The starting design was a 79-residue minibinder that laid three strands against an SH3 domain-containing protein from Mammaliicoccus.

Target sequence: MWFIRPTFNNNSTSGWQQNQYGTWYKTESARFTSSTTIIKRYDGPFRSMPQAGSITSGQSVRYDEVCLQDGHVWIGYTDSKGKRTYIPIRTWNGVNPPNHGVGSLWGTIS

Starting binder sequence: MSSKKKKYRFYVMRNADGNAYIIILEQNEDGSNRGYAYPIKSLSPEKIEEFLRLNAKYPEEYGLSPEELEALIREAKAQ

Folding the sequences together gives this model.
Amino acid sequence: MWFIRPTFNNNSTSGWQQNQYGTWYKTESARFTSSTTIIKRYDGPFRSMPQAGSITSGQSVRYDEVCLQDGHVWIGYTDSKGKRTYIPIRTWNGVNPPNHGVGSLWGTIS
Amino acid sequence: MSSKKKKYRFYVMRNADGNAYIIILEQNEDGSNRGYAYPIKSLSPEKIEEFLRLNAKYPEEYGLSPEELEALIREAKAQ
């Protein structure tokens, strides 16, 4: 199971919570279909995490988590090996939610 | 003298499989931040000593707890 994610902020912000590592997160269940090749990461939404392969154009994943961290919006899901996997799907301007800015989506959400 | 004032925080994170990471949060003066995550198993002993020295010398900036420091040392020795 996942490690503990203590909440560090003073309350929810439009459904967002922040953990001790500075990651804003919330639950969201949807399907992402990539329009490009994106490197996936294990364990957390950081570009320095170990690579978990890639999602290529036209491939889809169902996710259950959205994160703001490391300059990006990430989706999170459990892969076929039972490992938490994160994919950056657009940029994030670093501003705390809910007034944060995001870039163009590198795919579609359905 | 010091024209760039970045704040850093170090954390030790463990995933469900027991793998350990050093998380570095870097906060710029404009409020933006970046996160870095380094698998402890991928760090050289020299790099680990560097993190330990920085934490000991600048505890207000790097801030590892004694428990996190012990975990880091234990993980480094298991490499």

All structures and binding effects were computed, not measured.

On the binder's first strand, Y11 and M13 rested on target Y21, and N15 hydrogen-bonded to target D43. In the following loop, D17 formed a salt bridge with target K83. On the second strand, the binder's own Y21 also bonded to target D43, while I23 lay against target Y21 and F46. On the third, A37 met target F46, S48 and M49, and P39 touched target P50.

Each step changed binder positions in the reference, the best design up to that point.

## Step 1: positions 16 and 37

Incorporating A to K at position 16 and A to I at position 37 was predicted to reduce affinity. Binder A16 had touched target M1, while A37 had fitted against target F46 and M49, its backbone bonded to S48. The variant could not be placed reliably and was dropped. Isoleucine may have crowded that close approach, although the lysine could also have contributed.

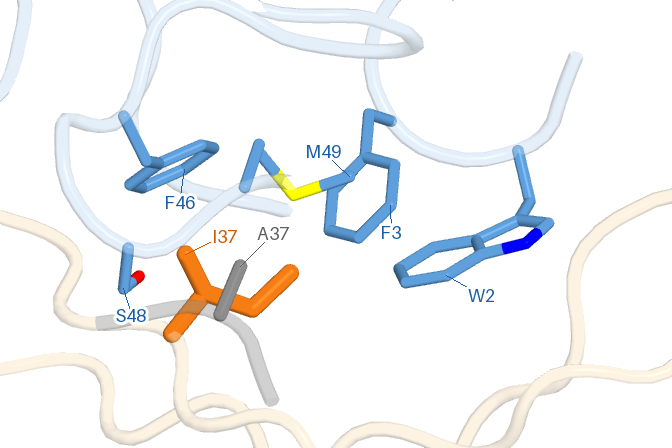
A to I at position 37, with the old side chain gray, the new one orange, and target residues including F46, S48 and M49 blue. Each close-up shows one of several predicted models, with close polar atoms joined by dashes; the text follows the consensus of the predictions, so the two can differ.

## Step 2: positions 14 and 37

With R to F at position 14 and A to T at position 37, the binder was expected to bind worse. Binder R14 had made no steady contact, so suspicion fell on threonine, whose branched side chain may have fitted poorly beside target F46 and M49. No dependable complex emerged to confirm this, and the reference stood.

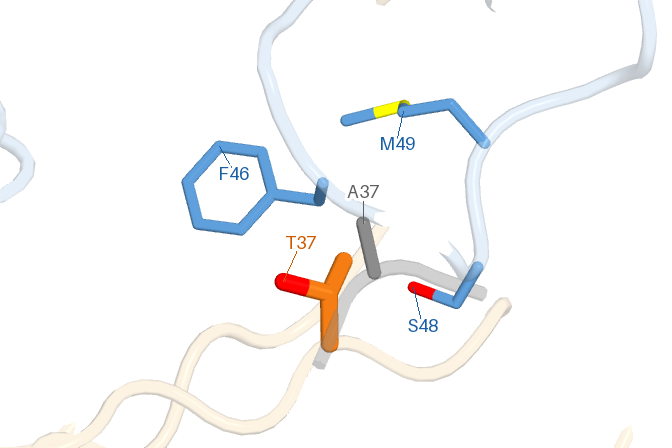
A to T at position 37, beside target F46, S48 and M49.

## Step 3: positions 11 and 33

Predicted affinity for Y to A at position 11 with N to V at position 33 was improved. Alanine still packed against target Y21, so that contact did not require a ring. Binder residue 33 went from grazing target Q69 and W92 to grazing W92 and G94, and binder A16 left target M1. These contacts did not explain the gain. Both substitutions entered the reference.

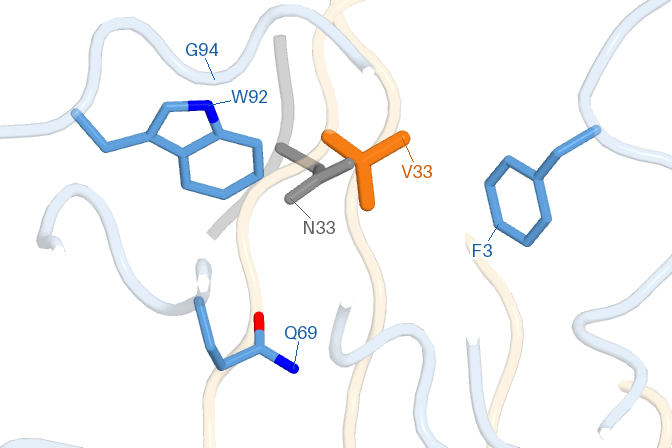
N to V at position 33, near target Q69, W92 and G94.

## Step 4: positions 19 and 21

Introducing N to E at position 19 and Y to W at position 21 lowered the computed affinity. Binder N19 had lacked a steady partner, but binder Y21 had bonded to target D43 and packed against D43, M49 and P50. Losing the hydroxyl, or adding negative charge, may have hurt. The variant's placement was uncertain, and neither substitution was kept.

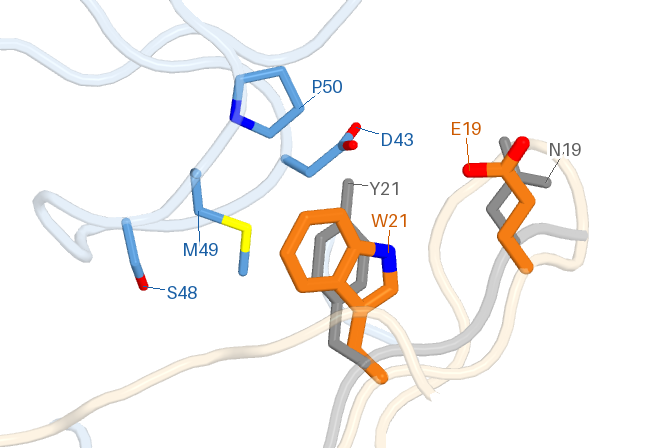
Y to W at position 21 and N to E at position 19, with target D43, M49 and P50.

## Step 5: positions 7, 9 and 35

With K to E at position 7, R to E at position 9 and G to N at position 35, the binder was predicted to bind far worse. Binder K7 had held no steady contact, R9 had skimmed target P6, and G35 had skimmed target F46, Q69 and D70. Charge reversal or crowding at position 35 could have been responsible, but no trustworthy arrangement distinguished them. All three were discarded.

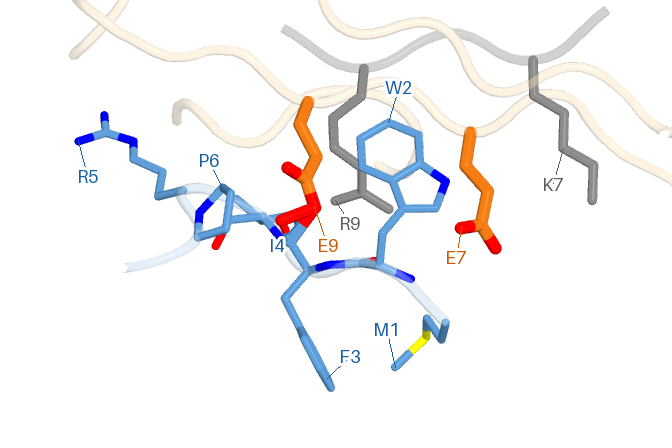
R to E at position 9 and K to E at position 7, with target M1 through P6.

## Step 6: positions 21 and 27

Modelled affinity for Y to L at position 21 with Q to A at position 27 was severely compromised. Binder Q27 had no regular partner, making position 21 the likelier cause. Leucine offered neither a hydrogen bond to target D43 nor an aromatic face for M49 and P50. The variant found no convincing fit, and the reference stayed.

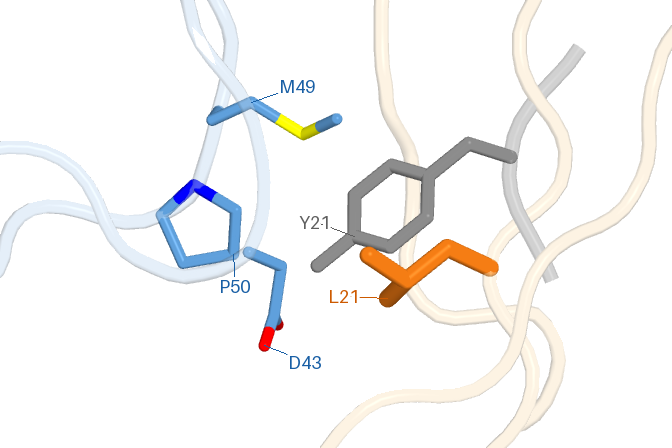
Y to L at position 21, beside target D43, M49 and P50.

## Step 7: positions 25 and 37

Incorporating L to E at position 25 and A to G at position 37 was predicted to reduce affinity sharply. Binder L25 had only brushed target Y21 and G22. Glycine removed the methyl group that met target F46 and M49 and may have loosened the strand, while glutamate may have been costly to bury. The complex was unresolved, and both were dropped.

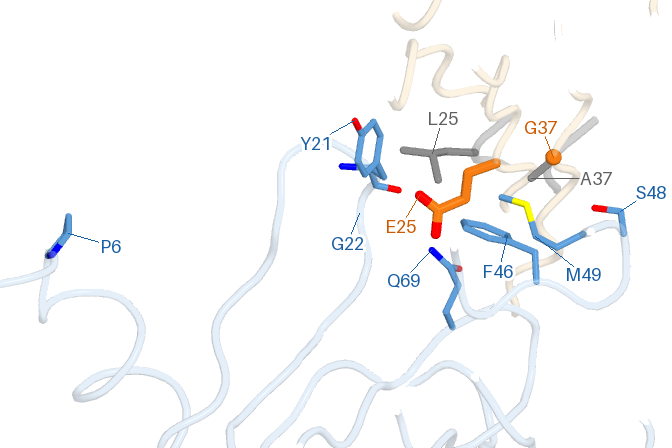
L to E at position 25 and A to G at position 37, with target Y21, G22, F46 and M49.

## Step 8: positions 14 and 25

Given R to E at position 14 and L to N at position 25, the binder was expected to bind better. Where leucine had made glancing contact, binder N25 hydrogen-bonded to target Q69 and the backbone of target Y21. An amide, able both to donate and to accept hydrogen bonds, plausibly suited this polar spot. Position 14 lost only a faint touch on target Y21, though its share was not isolated. Both were carried forward.

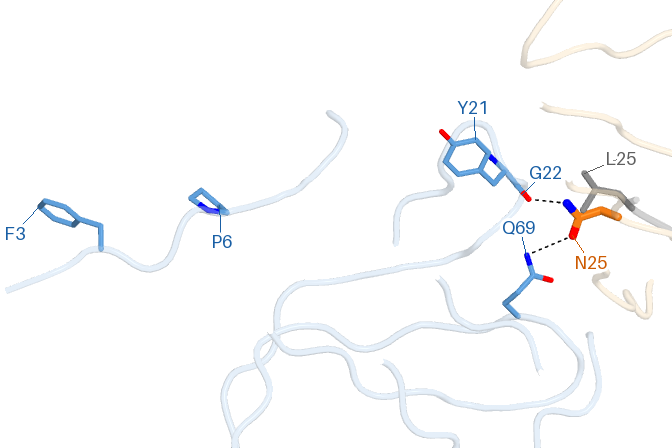
L to N at position 25, near target Y21, G22 and Q69.

## Step 9: positions 21 and 35

Computed affinity for Y to W at position 21 with G to S at position 35 was heavily compromised. Tryptophan covered target S48, M49 and P50 but lost the bond to D43. Serine gained a bond to target Q69, which glycine had only grazed, yet the binder shifted and its A37 left target M49. The new contacts apparently did not repay the losses, and the reference held.

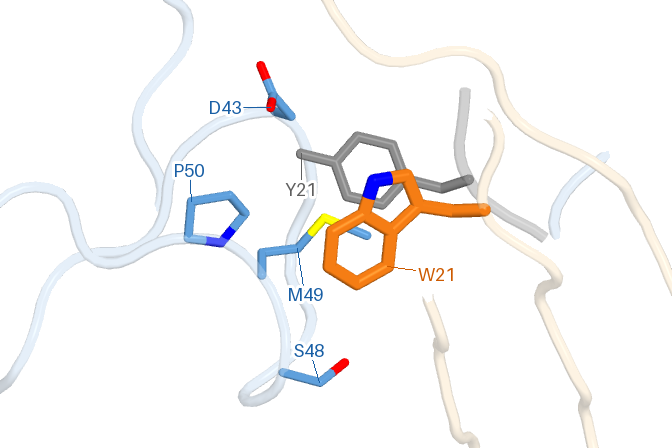
Y to W at position 21, with target D43, S48, M49 and P50.

## Step 10: positions 13 and 33

Introducing M to R at position 13 and V to A at position 33 greatly reduced predicted affinity. Binder M13 had nestled against target Y21 and M49, whereas V33 had made only marginal contacts. A charge in that hydrophobic patch was the more plausible culprit, although the variant could not be positioned with confidence. Neither substitution was retained.

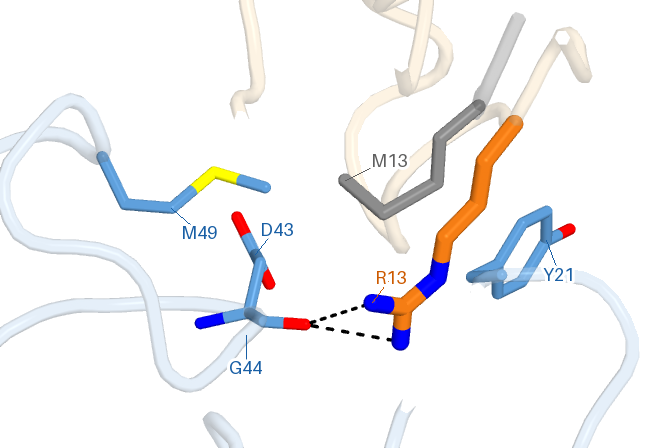
M to R at position 13, near target Y21, D43 and M49.

## Step 11: positions 11 and 23

With A to E at position 11 and I to L at position 23, the binder was predicted to bind much worse. Both original residues had packed against target Y21, and I23 also against target F46. A carboxylate beside the ring, or leucine's different branching, may have spoiled that fit. No reliable structure settled the matter, and the pair was rejected.

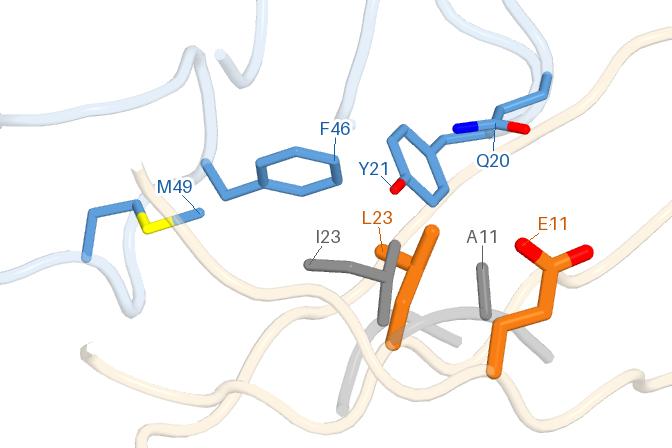
I to L at position 23 and A to E at position 11, with target Y21 and F46.

## Step 12: positions 11 and 25

Expected affinity for A to L at position 11 with N to H at position 25 was badly compromised. Leucine still touched target Y21, and histidine kept asparagine's hydrogen-bond partners while adding packing against target G22. However, binder I23 lost contact with target Y21, suggesting that the extra bulk disturbed neighbouring packing. The reference was unchanged.

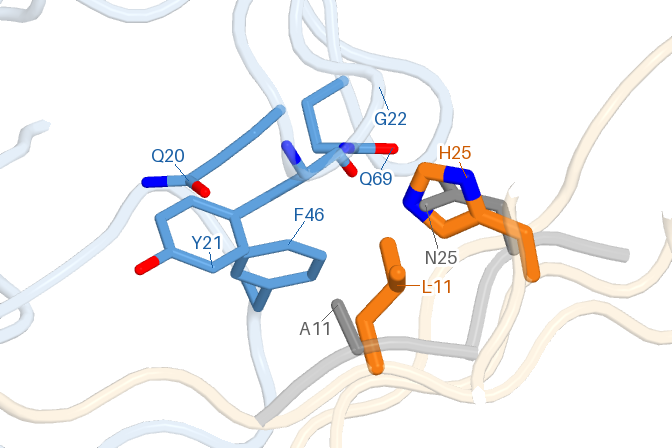
N to H at position 25 and A to L at position 11, with target Y21, G22 and Q69.

## Step 13: positions 13 and 37

Incorporating M to F at position 13 and A to F at position 37 cut modelled affinity steeply. Binder M13 had lain against target Y21 and M49, and A37 against target F46 and M49. Two rigid rings may have overfilled the space around target M49, though no credible binding mode was obtained. Both were set aside.

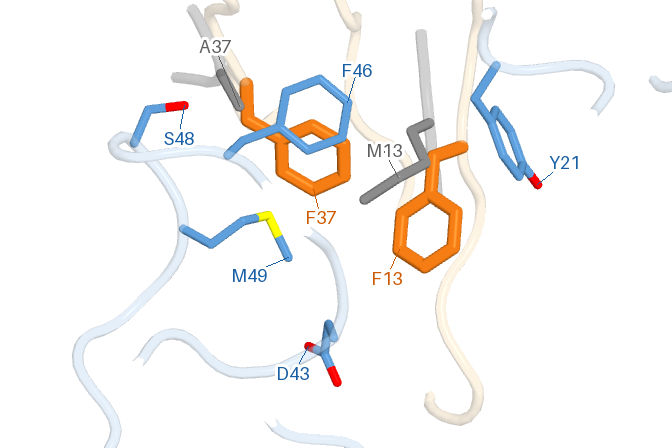
A to F at position 37 and M to F at position 13, with target Y21, F46 and M49.

## Step 14: positions 15 and 21

Given N to G at position 15 and Y to W at position 21, the binder was predicted to bind better. Both positions gave up hydrogen bonds to target D43, but the binder shifted and its A16 backbone bonded there instead. Tryptophan spread over target S48, M49 and P50. Binder D17 lost its salt bridge to target K83, and A37 left target M49.

Tryptophan had appeared in two losing variants, so glycine perhaps let the loop settle in a way that accommodated it. Both joined the reference.

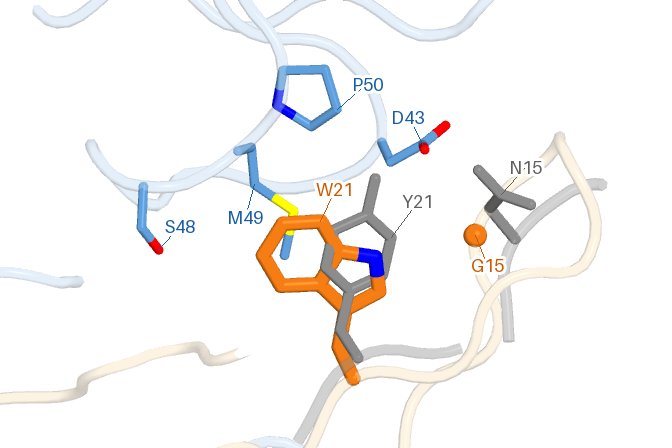
Y to W at position 21 and N to G at position 15, with target D43, S48, M49 and P50.

## Step 15: positions 16, 36 and 62

Predicted affinity for A to S at position 16, Y to R at position 36 and Y to K at position 62 was improved. Serine kept the backbone bond to target D43 and added one through its hydroxyl, a natural partner for a carboxylate. Position 36 stayed marginal, and 62 had no steady contact.

The binder also moved: R9 bonded to the backbone of target N19 and packed against G22, V33 paired backbones with target G71, and D17 escaped the like charge of target D43. No single substitution could be credited, and all three were kept.

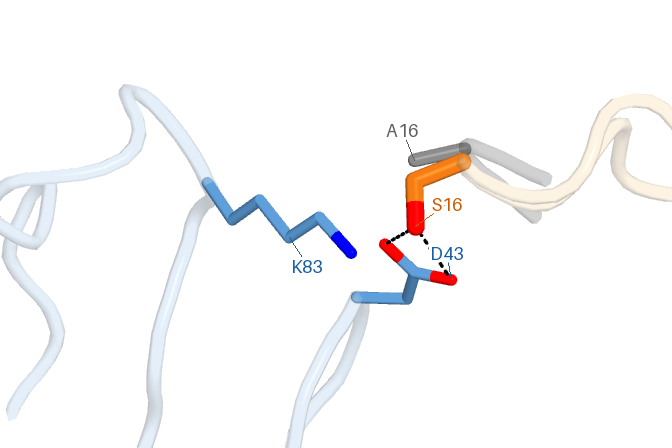
A to S at position 16, beside target D43 and K83.

## Step 16: positions 32 and 60

Introducing S to T at position 32 and E to S at position 60 boosted computed affinity. Binder S32 had merely grazed target N93, whereas threonine packed against G94, perhaps through its extra methyl group. Position 60 had no steady contact either way. Elsewhere, binder M13 and W21 gained packing while V33 and G35 lost backbone bonds to target G71 and D70, leaving the cause unclear. The pair was adopted.

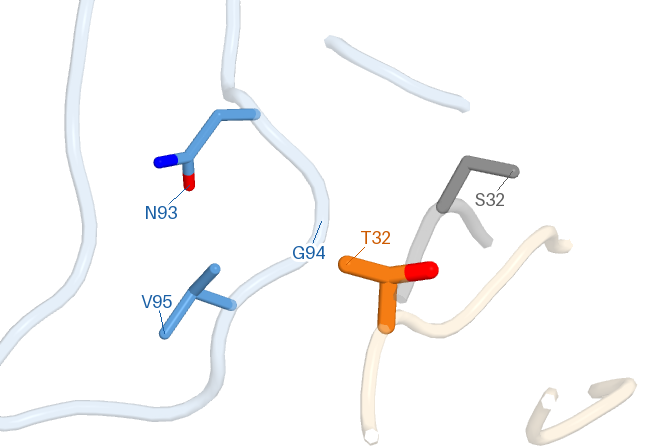
S to T at position 32, near target N93, G94 and V95.

## Step 17: positions 15 and 33

With G to P at position 15 and V to Y at position 33, the binder was expected to bind worse. Tyrosine retained the backbone bond to target G94, bonded to Q18 and G22, and packed widely, including against W24 and W92. Proline pressed on target D43, but binder M13 and T32 lost packing. The added contacts did not account for the result; proline may have constrained the neighbouring loop. The reference stood.

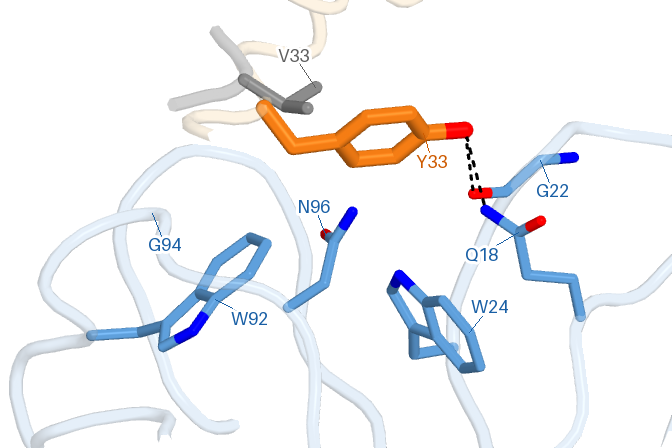
V to Y at position 33, with target Q18, G22, W24 and W92.

## Step 18: positions 9 and 36

Modelled affinity for R to E at position 9 with R to Y at position 36 was severely compromised. Glutamate lost arginine's hold on target N19 and G22, while position 36 remained peripheral. The binder shifted, bringing its R34 near the like-charged target R47. Glutamate's inability to donate arginine's hydrogen bond probably mattered, and neither substitution was kept.

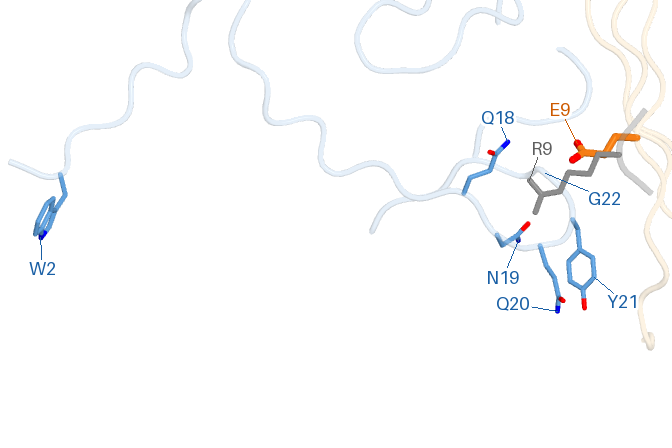
R to E at position 9, near target N19, Y21 and G22.

## The final design

The reference from step 16 was the overall best, with a confidently modelled interface and far better predicted binding than the start.

Final binder sequence: MSSKKKKYRFAVMEGSDGNAWIIINEQNEDGTVRGRAYPIKSLSPEKIEEFLRLNAKYPSEKGLSPEELEALIREAKAQ

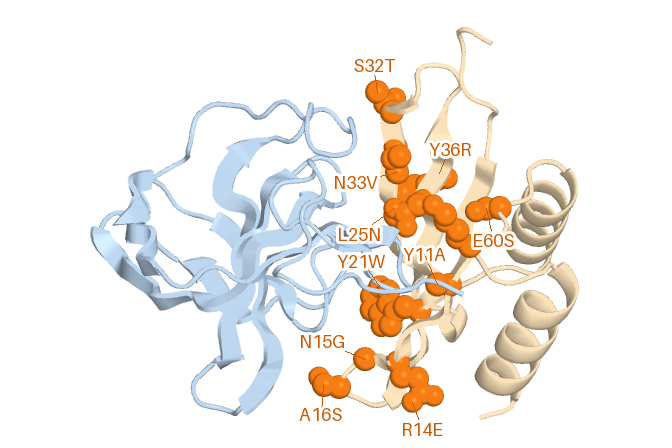
The final complex, with the target pale blue, the binder pale orange, and side chains that differ from the start as orange spheres.

## What the target wanted

The predictions favored a compact hydrophobic centre, with binder A11, M13, I23 and A37 covering target Y21, F46 and M49. Beside it, position 21 suited an aromatic ring against target M49 and P50, though tryptophan improved a design only alongside glycine at 15.

Around that centre they favored hydrogen-bonding groups: arginine at 9 for the backbone of target N19, serine at 16 for target D43 and K83, and asparagine at 25 for target Q69 and the Y21 backbone. Binder T32 packed against target G94, while the backbones of binder V33 and A37 bonded to target G94 and S48, respectively.

They disfavored designs that replaced A37, put charge at 11 or 13, glutamate at 9 or a side chain at 35, or enlarged 11 and 25 together. Every step combined substitutions, so these preferences remained inferences. Extra contacts alone did not ensure better predicted binding, particularly when existing packing was lost.